# Side-chain changes in a minibinder against a fructose PTS subunit IIA

The target was the PTS system fructose subfamily transporter subunit IIA from Lactobacillaceae.

Target sequence: MKRAFLVITHGDMGVETVKSMELLMGPQENVKALGLHPGESVDDLRTKVYDILQANEADYDETVLLVDLLGGSPSNVSLSTLAKYHDMKIVTGLSLPLLVNILNFSEAEDNTEKLITDSIGVATEGMKLIDKNFLHQS

Starting binder sequence: SAMHVIRKYLNYVRPVVRQIKEGLRQAVRDGDLTPAEARNAYGNIIRLQFDAQFKQLRRLLRILARKEGRSARELIRIFDRRAARIINN

Backbone model:
């Protein structure tokens, strides 16, 4: 499975998460990020998203969307794609561990739902409360 | 191929582990942690960072082994040995 990824967030969060991912994994040509900033047009964002999705059809079997939060213009643009694209998958709660894990295993896992659900599991397992006991033998 | 998957994933793991080790060594040099605390933290970090990812990779290796007509046990043993070398070195 050859996948592209489009990250869509409030502000620069998505762009900066992709930059941080590239510090760990090197450049990833199949990953793009778009942000919506105060005063920017939601319609312009929608146009950029759909232009990227259409362009990706030439080189990729699918595009997976990653968003920061449900509720808000970035996620609403993303949700509108469900009506246009039969097999669209959208992942919420963008984080660096989530993005890295999806990218690490995307080429090996042909089942997109399984790739996403397993990667959500990995990311959430890594979200732990750390206290002084972390320094002690377990 | 399954071997390509193993090599690609471990190329990601190796620099991450290197950064964890150097960060903990620096904390000991700075007096922020004792050597014993750094050893314990290292074990906890490795488990927290990689256990779920390693489980996911092993599942994928079983799938790839079937597609390639190879032993899943052998591929997993290769991965586990190479990962352990990175972690323990």
């Amino acid at each position: 499975m050859k996948r592209a990824f489009l990250v869509i967030t409030h502000g620069d969060m998505g762009v900066e998460t992709v930059k941080s991912m590239e510090l760990l994994m090197g450049p990833q040509e199949n990953v793009k990020a778009l942000g919506l900033h105060p005063g920017e047009s939601v319609d312009d964002l929608r146009t950029k998203v759909y232009d990227i999705l259409q362009a990706n059809e030439a080189d990729y079997d699918e595009t997976v969307l990653l968003v920061d939060l449900l509720g808000g213009s970035p996620s609403n643009v993303s949700l509108s794609t469900l009506a246009k694209y039969h097999d669209m998958k959208i992942v919420t709660g963008l984080s660096l561990p989530l993005l890295v894990n999806i990218l690490n295993f995307s080429e090996a896992e042909d089942n997109t739902e399984k790739l996403i659900t397993d990667s959500i599991g990995v990311a959430t397992e890594g979200m732990k409360l750390i206290d002084k006991n972390f320094l002690h033998q377990s | 191929s399954a071997m390509h998957v193993i090599r690609k994933y471990l190329n990601y793991v190796r620099p991450v582990v290197r950064q964890i080790k150097e960060g903990l060594r620096q904390a000991v040099r700075d007096g922020d942690l004792t050597p014993a605390e750094a050893r314990n933290a290292y074990g906890n970090i490795i488990r927290l960072q990689f256990d779920a990812q390693f489980k996911q990779l092993r599942r994928l290796l079983r799938i790839l082994a079937r597609k390639e007509g190879r032993s899943a046990r052998e591929l997993i043993r290769i991965f586990d040995r190479r990962a352990a070398r990175i972690i323990n070195n």

All structures and effects on binding were computed from a model's assessment of the interface, not measured.

## 1. Aspartate in place of Leu57

In the starting design, which served as the first template, Leu57 of binder helix 2 lay against target Phe105. Given aspartate here, the mutant was expected to fall far short of the template in binding. It could not be placed reliably on the target, probably because a charge is costly to bury beside an aromatic ring.

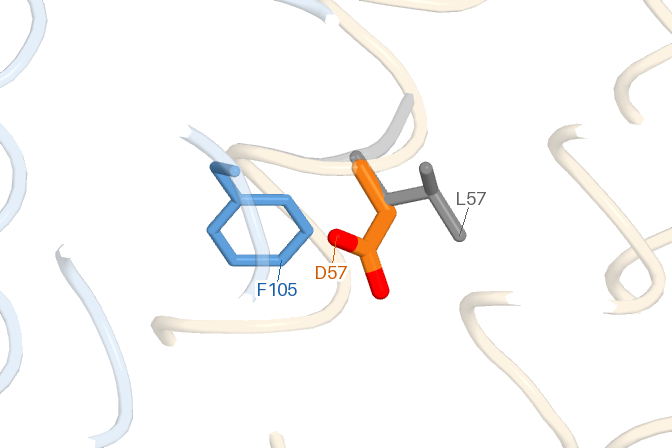
Aspartate (orange) in place of Leu57 (gray) near target Phe105 (blue), with the mutant overlaid on the template's pose. Each close-up shows one of several predicted models, with close polar atoms joined by dashes; a bond that most other predictions lack is treated as absent in the text.

## 2. Leucine in place of Tyr12 and lysine in place of Arg47

Binder Tyr12, in helix 1, touched target Val100 and Asn104, while Arg47, in helix 2, hydrogen-bonded to target Ser138. With both changes, the binder's predicted hold loosened greatly. No dependable binding geometry emerged. Loss of the broad tyrosine ring was a plausible cause, but neither change was tested alone.

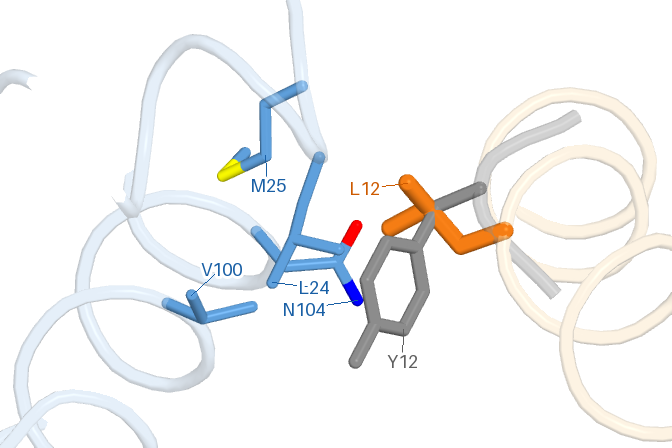
Leucine in place of Tyr12, with target Leu24, Met25, Val100 and Asn104.

## 3. Phenylalanine in place of Leu48 and glutamate in place of Lys67

In binder helix 2, Leu48 rested on target Gly126 and Lys128, and Lys67 formed a salt bridge with target Asp110. The double mutant was predicted to bind more loosely than the template. Phe48 met target Lys128, Ile130 and Phe134, Glu67 had no stable partner, and binder Arg59 lost its salt bridge to target Glu109. Reversing a charge near these acidic residues may have outweighed any new packing.

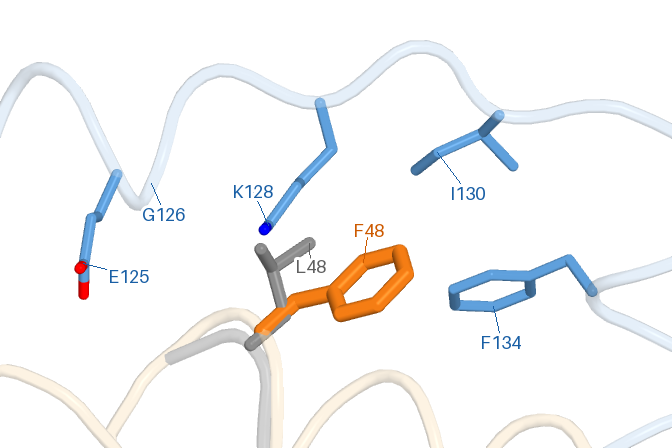
Phenylalanine in place of Leu48, with target Gly126, Lys128, Ile130 and Phe134.

## 4. Arginine in place of Asn40

Asn40 of binder helix 2 lay along target Leu135, His136 and Gln137, hydrogen-bonding to the Leu135 backbone. When arginine was introduced, modelled binding held about steady, and the template was kept. Arg40 only grazed target Leu135, while binder His4 gained a hydrogen bond to target Glu107. The asparagine's contacts thus appeared dispensable.

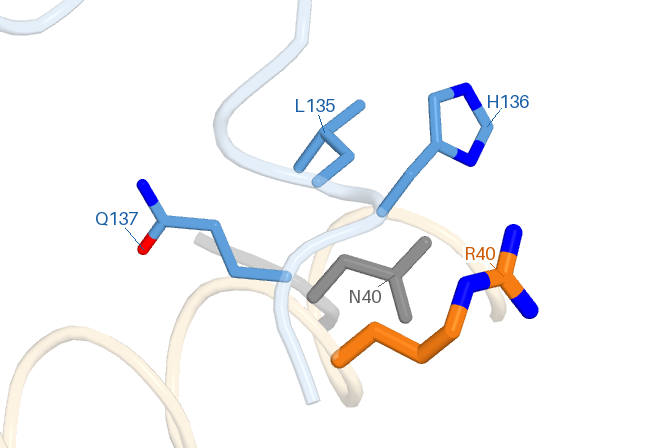
Arginine in place of Asn40, with target Leu135, His136 and Gln137.

## 5. Asparagine in place of Gln56

Gln56 of binder helix 2 hydrogen-bonded to target Asn101 and touched target Phe105 and Asp118. Given asparagine, the mutant was expected to bind less well than the template. Asn56 contacted target Phe105 and Val122 but neither Asn101 nor Asp118, suggesting that the shorter amide could not span the site.

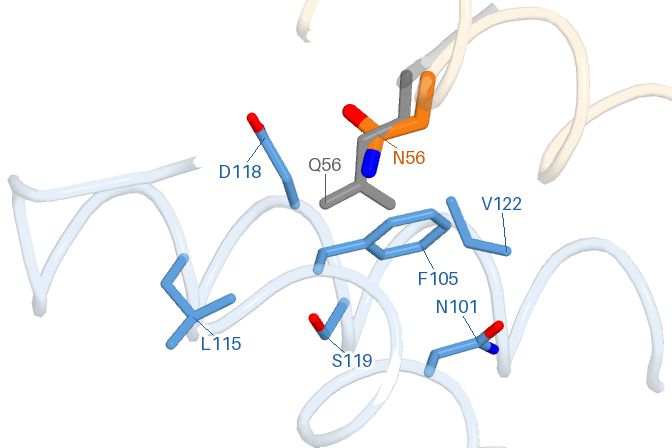
Asparagine in place of Gln56, with target Asn101, Phe105, Asp118 and Val122.

## 6. Isoleucine in place of Glu37

Glu37, early in binder helix 2, leaned on target Leu135. With isoleucine, the computed hold on the target was essentially unchanged, and the change was not retained. Ile37 touched target His136 instead, and nearby binder residues rearranged their contacts, apparently an even trade.

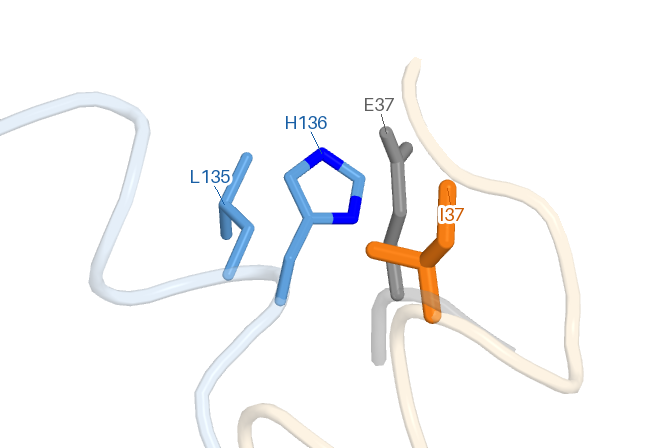
Isoleucine in place of Glu37, with target Leu135 and His136.

## 7. Methionine in place of Gln56

This change removed the binder amide that hydrogen-bonded to target Asn101 and sat against target Phe105 and Asp118. The mutant was predicted to bind more tightly and became the template. Met56 gave up the hydrogen bond but kept both packing partners and added target Val122. Binder His4 and Lys8 gained hydrogen bonds to target Glu107 and the Leu103 backbone, respectively. Since asparagine had also reached Val122, the benefit probably came from methionine's length and nonpolar character.

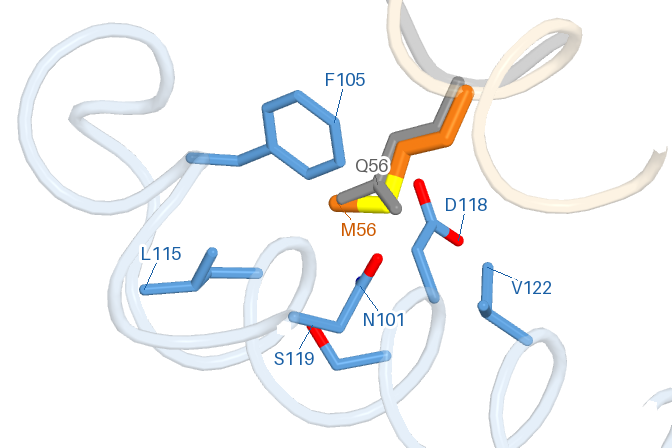
Methionine in place of Gln56, with target Asn101, Phe105, Asp118 and Val122.

## 8. Alanine in place of Met56 and arginine in place of Leu60

Binder Met56 touched target Phe105, Asp118 and Val122, and Leu60, a helical turn away, touched target Phe105, Ala108 and Glu109. When both changes were introduced, predicted binding declined sharply. The model found no convincing arrangement of the complex. Alanine may have left a cavity and arginine brought charge onto a largely nonpolar patch, but their effects could not be separated.

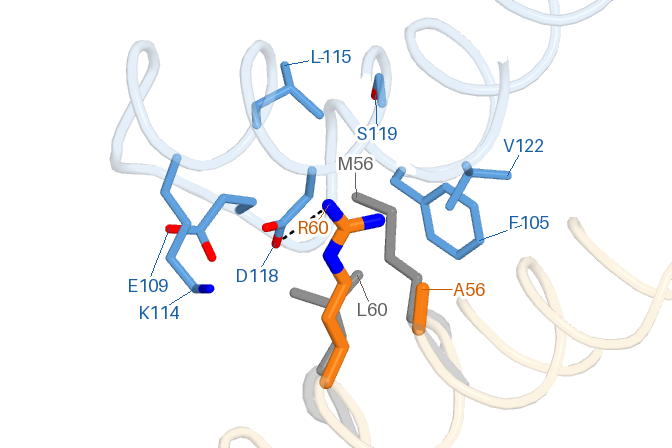
Alanine in place of Met56 and arginine in place of Leu60, with target Phe105, Glu109, Asp118 and Val122.

## 9. Glutamate in place of Asp80

Asp80 of binder helix 3 made no persistent contact with the target. Given glutamate, the mutant was expected to surpass the template in binding, and it was carried forward. Glu80 also lacked a target partner, and small shifts around binder Asn40 and Ala41 did not explain the gain. Glutamate's greater preference for helices may have helped the fold.

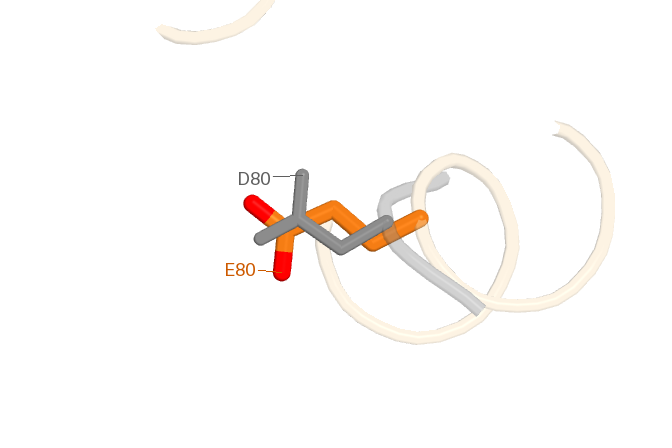
Glutamate in place of Asp80, with no target residue near enough to draw.

## 10. Leucine in place of Ala52

Ala52 of binder helix 2 sat against target Val122 and Glu125. With leucine, the modelled hold loosened greatly. Leu52 kept the same partners, but binder Met56 lost target Val122 and binder Leu64 lost target Ala108. The larger side chain probably wedged apart closely fitted helices.

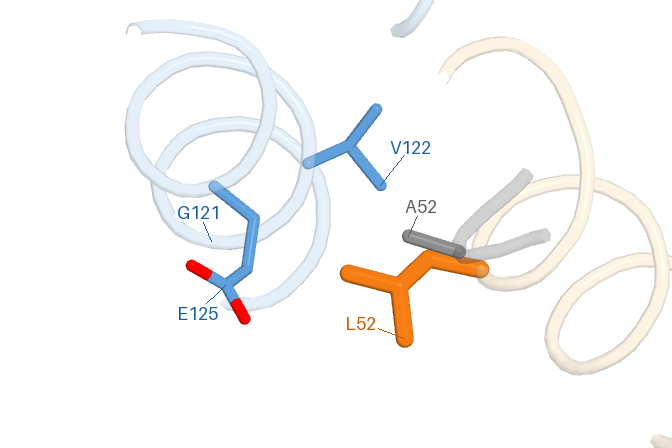
Leucine in place of Ala52, with target Gly121, Val122 and Glu125.

## 11. Arginine in place of Asn40 on the updated template

Binder Asn40 now hydrogen-bonded to the backbone of target Leu135 and Gln137. The arginine mutant was predicted to bind much like the template and was not adopted. Arg40 again merely brushed target Leu135, further suggesting that these hydrogen bonds contributed little.

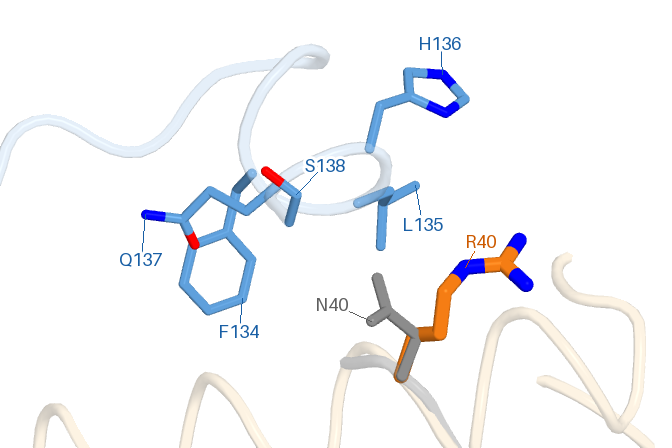
Arginine in place of Asn40, with target Phe134 through Ser138.

## 12. Proline in place of Tyr12 and tyrosine in place of Leu48

Binder Tyr12 contacted target Leu24, Val100 and Asn104, and binder Leu48 contacted target Lys128. When the pair was introduced, computed binding declined steeply. The mutant's position on the target was uncertain. Proline both removed the ring and probably distorted helix 1, although the added bulk at position 48 could also have contributed.

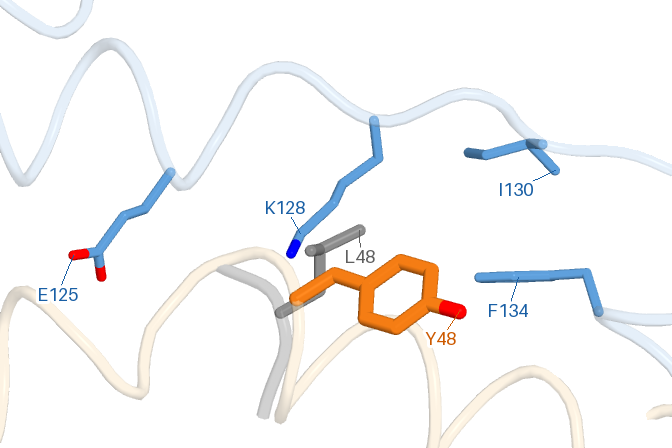
Tyrosine in place of Leu48, with target Glu125, Lys128, Ile130 and Phe134.

## 13. Threonine in place of Val16 and valine in place of Ile45

Val16 of binder helix 1 lightly touched target Leu24, and Ile45 of helix 2 lay against target Phe134. Given both changes, the mutant was expected to bind far less well than the template. The contacts persisted and so offered no explanation. A polar group at position 16 or a smaller side chain at 45 might have weakened the binder's own packing.

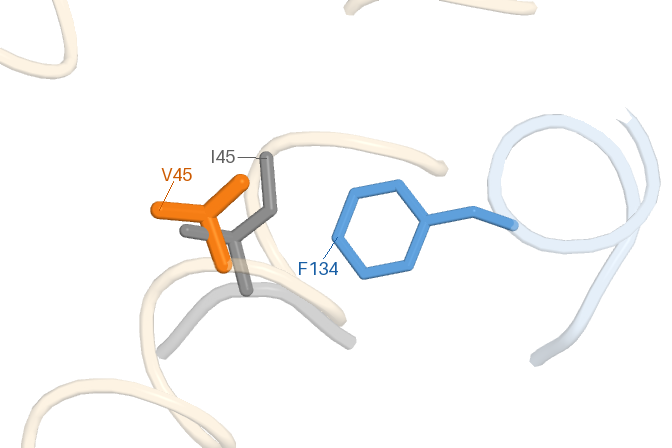
Valine in place of Ile45, with target Phe134.

## 14. Tryptophan in place of Tyr9

Tyr9 of binder helix 1 rested on target Asn104 and Phe105. With tryptophan, the predicted hold became much looser. Trp9 kept both partners and binder Gln53 gained a hydrogen bond to target Asn101, but binder Leu57 and Tyr12 lost target Phe105 and Leu24, respectively. The larger ring may have displaced its neighbours.

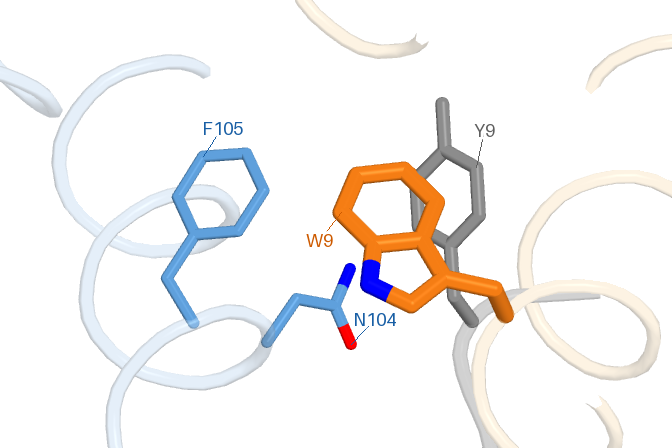
Tryptophan in place of Tyr9, with target Asn104 and Phe105.

## 15. Leucine in place of Ile45

Binder Ile45, which touched target Phe134, was exchanged for its isomer. The mutant was predicted to bind about as well as the template, which was kept. Leu45 maintained the contact, suggesting that branching mattered little when size and hydrophobicity were preserved.

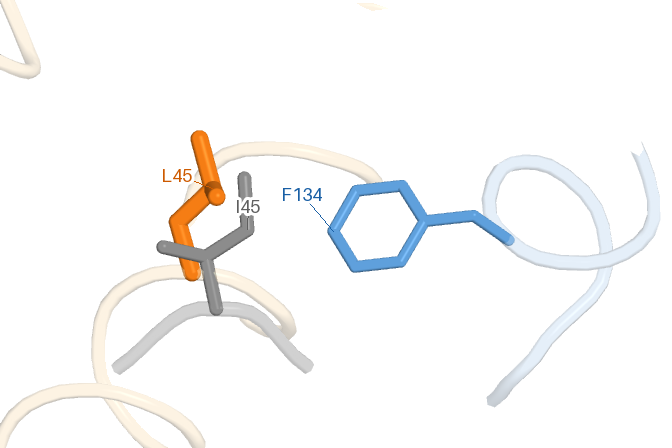
Leucine in place of Ile45, with target Phe134.

## 16. Phenylalanine in place of Leu33

Leu33, in the loop between binder helices 1 and 2, contacted target Leu135. When phenylalanine was introduced, modelled binding declined. Phe33 touched the same residue, leaving the cause unclear; the rigid ring may have suited the loop less well.

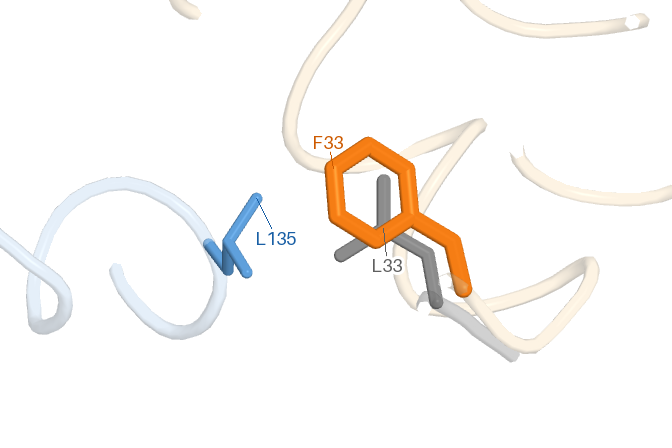
Phenylalanine in place of Leu33, with target Leu135.

## 17. Valine in place of Pro15 and glutamate in place of Asp32

Pro15 of binder helix 1 only skimmed target Leu24, and Asp32 in the following binder loop had no lasting target contact. Given both changes, the mutant was expected to surpass the template in binding, and it became the new template. Val15 settled against target Leu24, while Glu32 remained without a partner. Closer packing and removal of a proline from the helix were plausible reasons, though neither change was isolated.

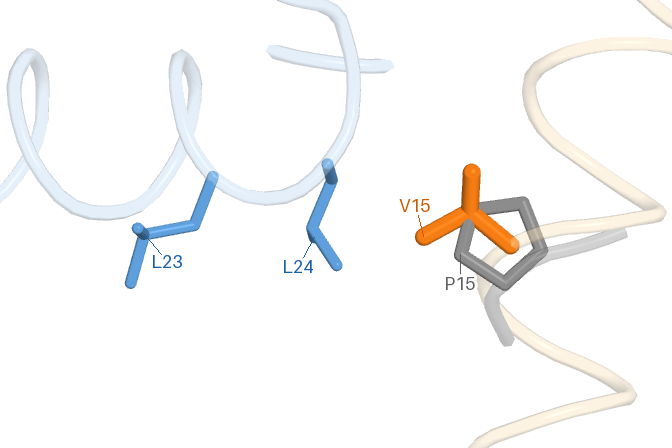
Valine in place of Pro15, with target Leu23 and Leu24.

## 18. Asparagine in place of Asp30 and proline in place of Arg47

Neither Asp30 of binder helix 1 nor Arg47 of helix 2 consistently touched the target in this template. With both changes, the computed hold was about the same, and neither was retained. The new residues also made no stable target contact. Proline usually disturbs a helix, and the contacts did not explain its tolerance here.

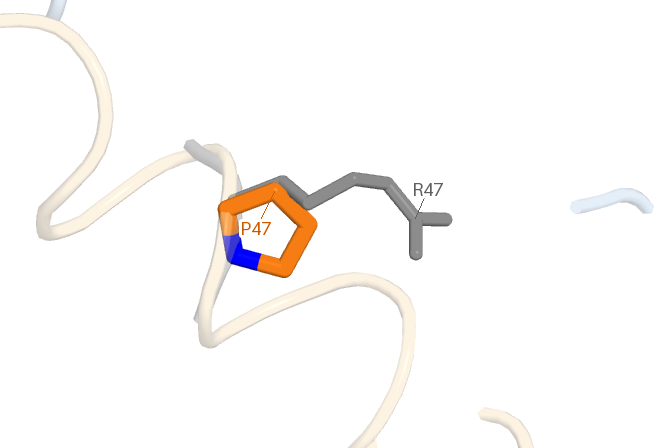
Proline in place of Arg47, with no target residue near enough to draw.

## The final design and what the predictions favored

Mutant 17 was the best design and was predicted to bind far better than the starting binder. It carried valine in place of Pro15, glutamate in place of Asp32, methionine in place of Gln56 and glutamate in place of Asp80.

Final binder sequence: SAMHVIRKYLNYVRVVVRQIKEGLRQAVRDGELTPAEARNAYGNIIRLQFDAQFKMLRRLLRILARKEGRSARELIRIFERRAARIINN

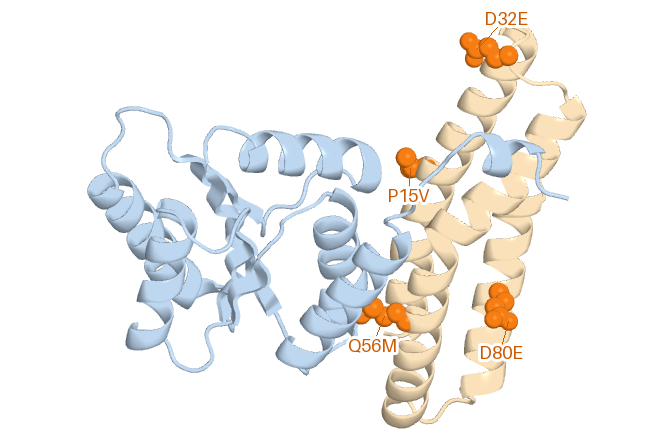
The final complex, with the target pale blue, the binder pale orange and side chains that differ from the start as orange spheres.

The predictions favored a closely fitted, largely nonpolar surface around target Phe105, supplied by binder Tyr9, Met56, Leu57 and Leu60. A long hydrophobic side chain suited position 56 better than either amide, while position 52, facing target Val122, favored the small alanine. On the flanks, binder Tyr12 and Val15 covered target Leu24, and either isoleucine or leucine at position 45 served against target Phe134. Basic binder residues Lys8, Arg59 and Lys67 complemented target Glu107, Glu109, Asp110 and Asp118. Binder positions 37 and 40 tolerated the changes tried, and glutamate was preferred to aspartate at position 80, away from the interface.

The predictions disfavored aspartate at binder position 57 and added bulk at positions 9, 33 and 52. With less certainty, because the changes came in pairs, they also argued against replacing Tyr12, placing an aromatic ring at 48, reversing the charge at 67, or reducing nonpolar packing at 16, 45, 56 and 60.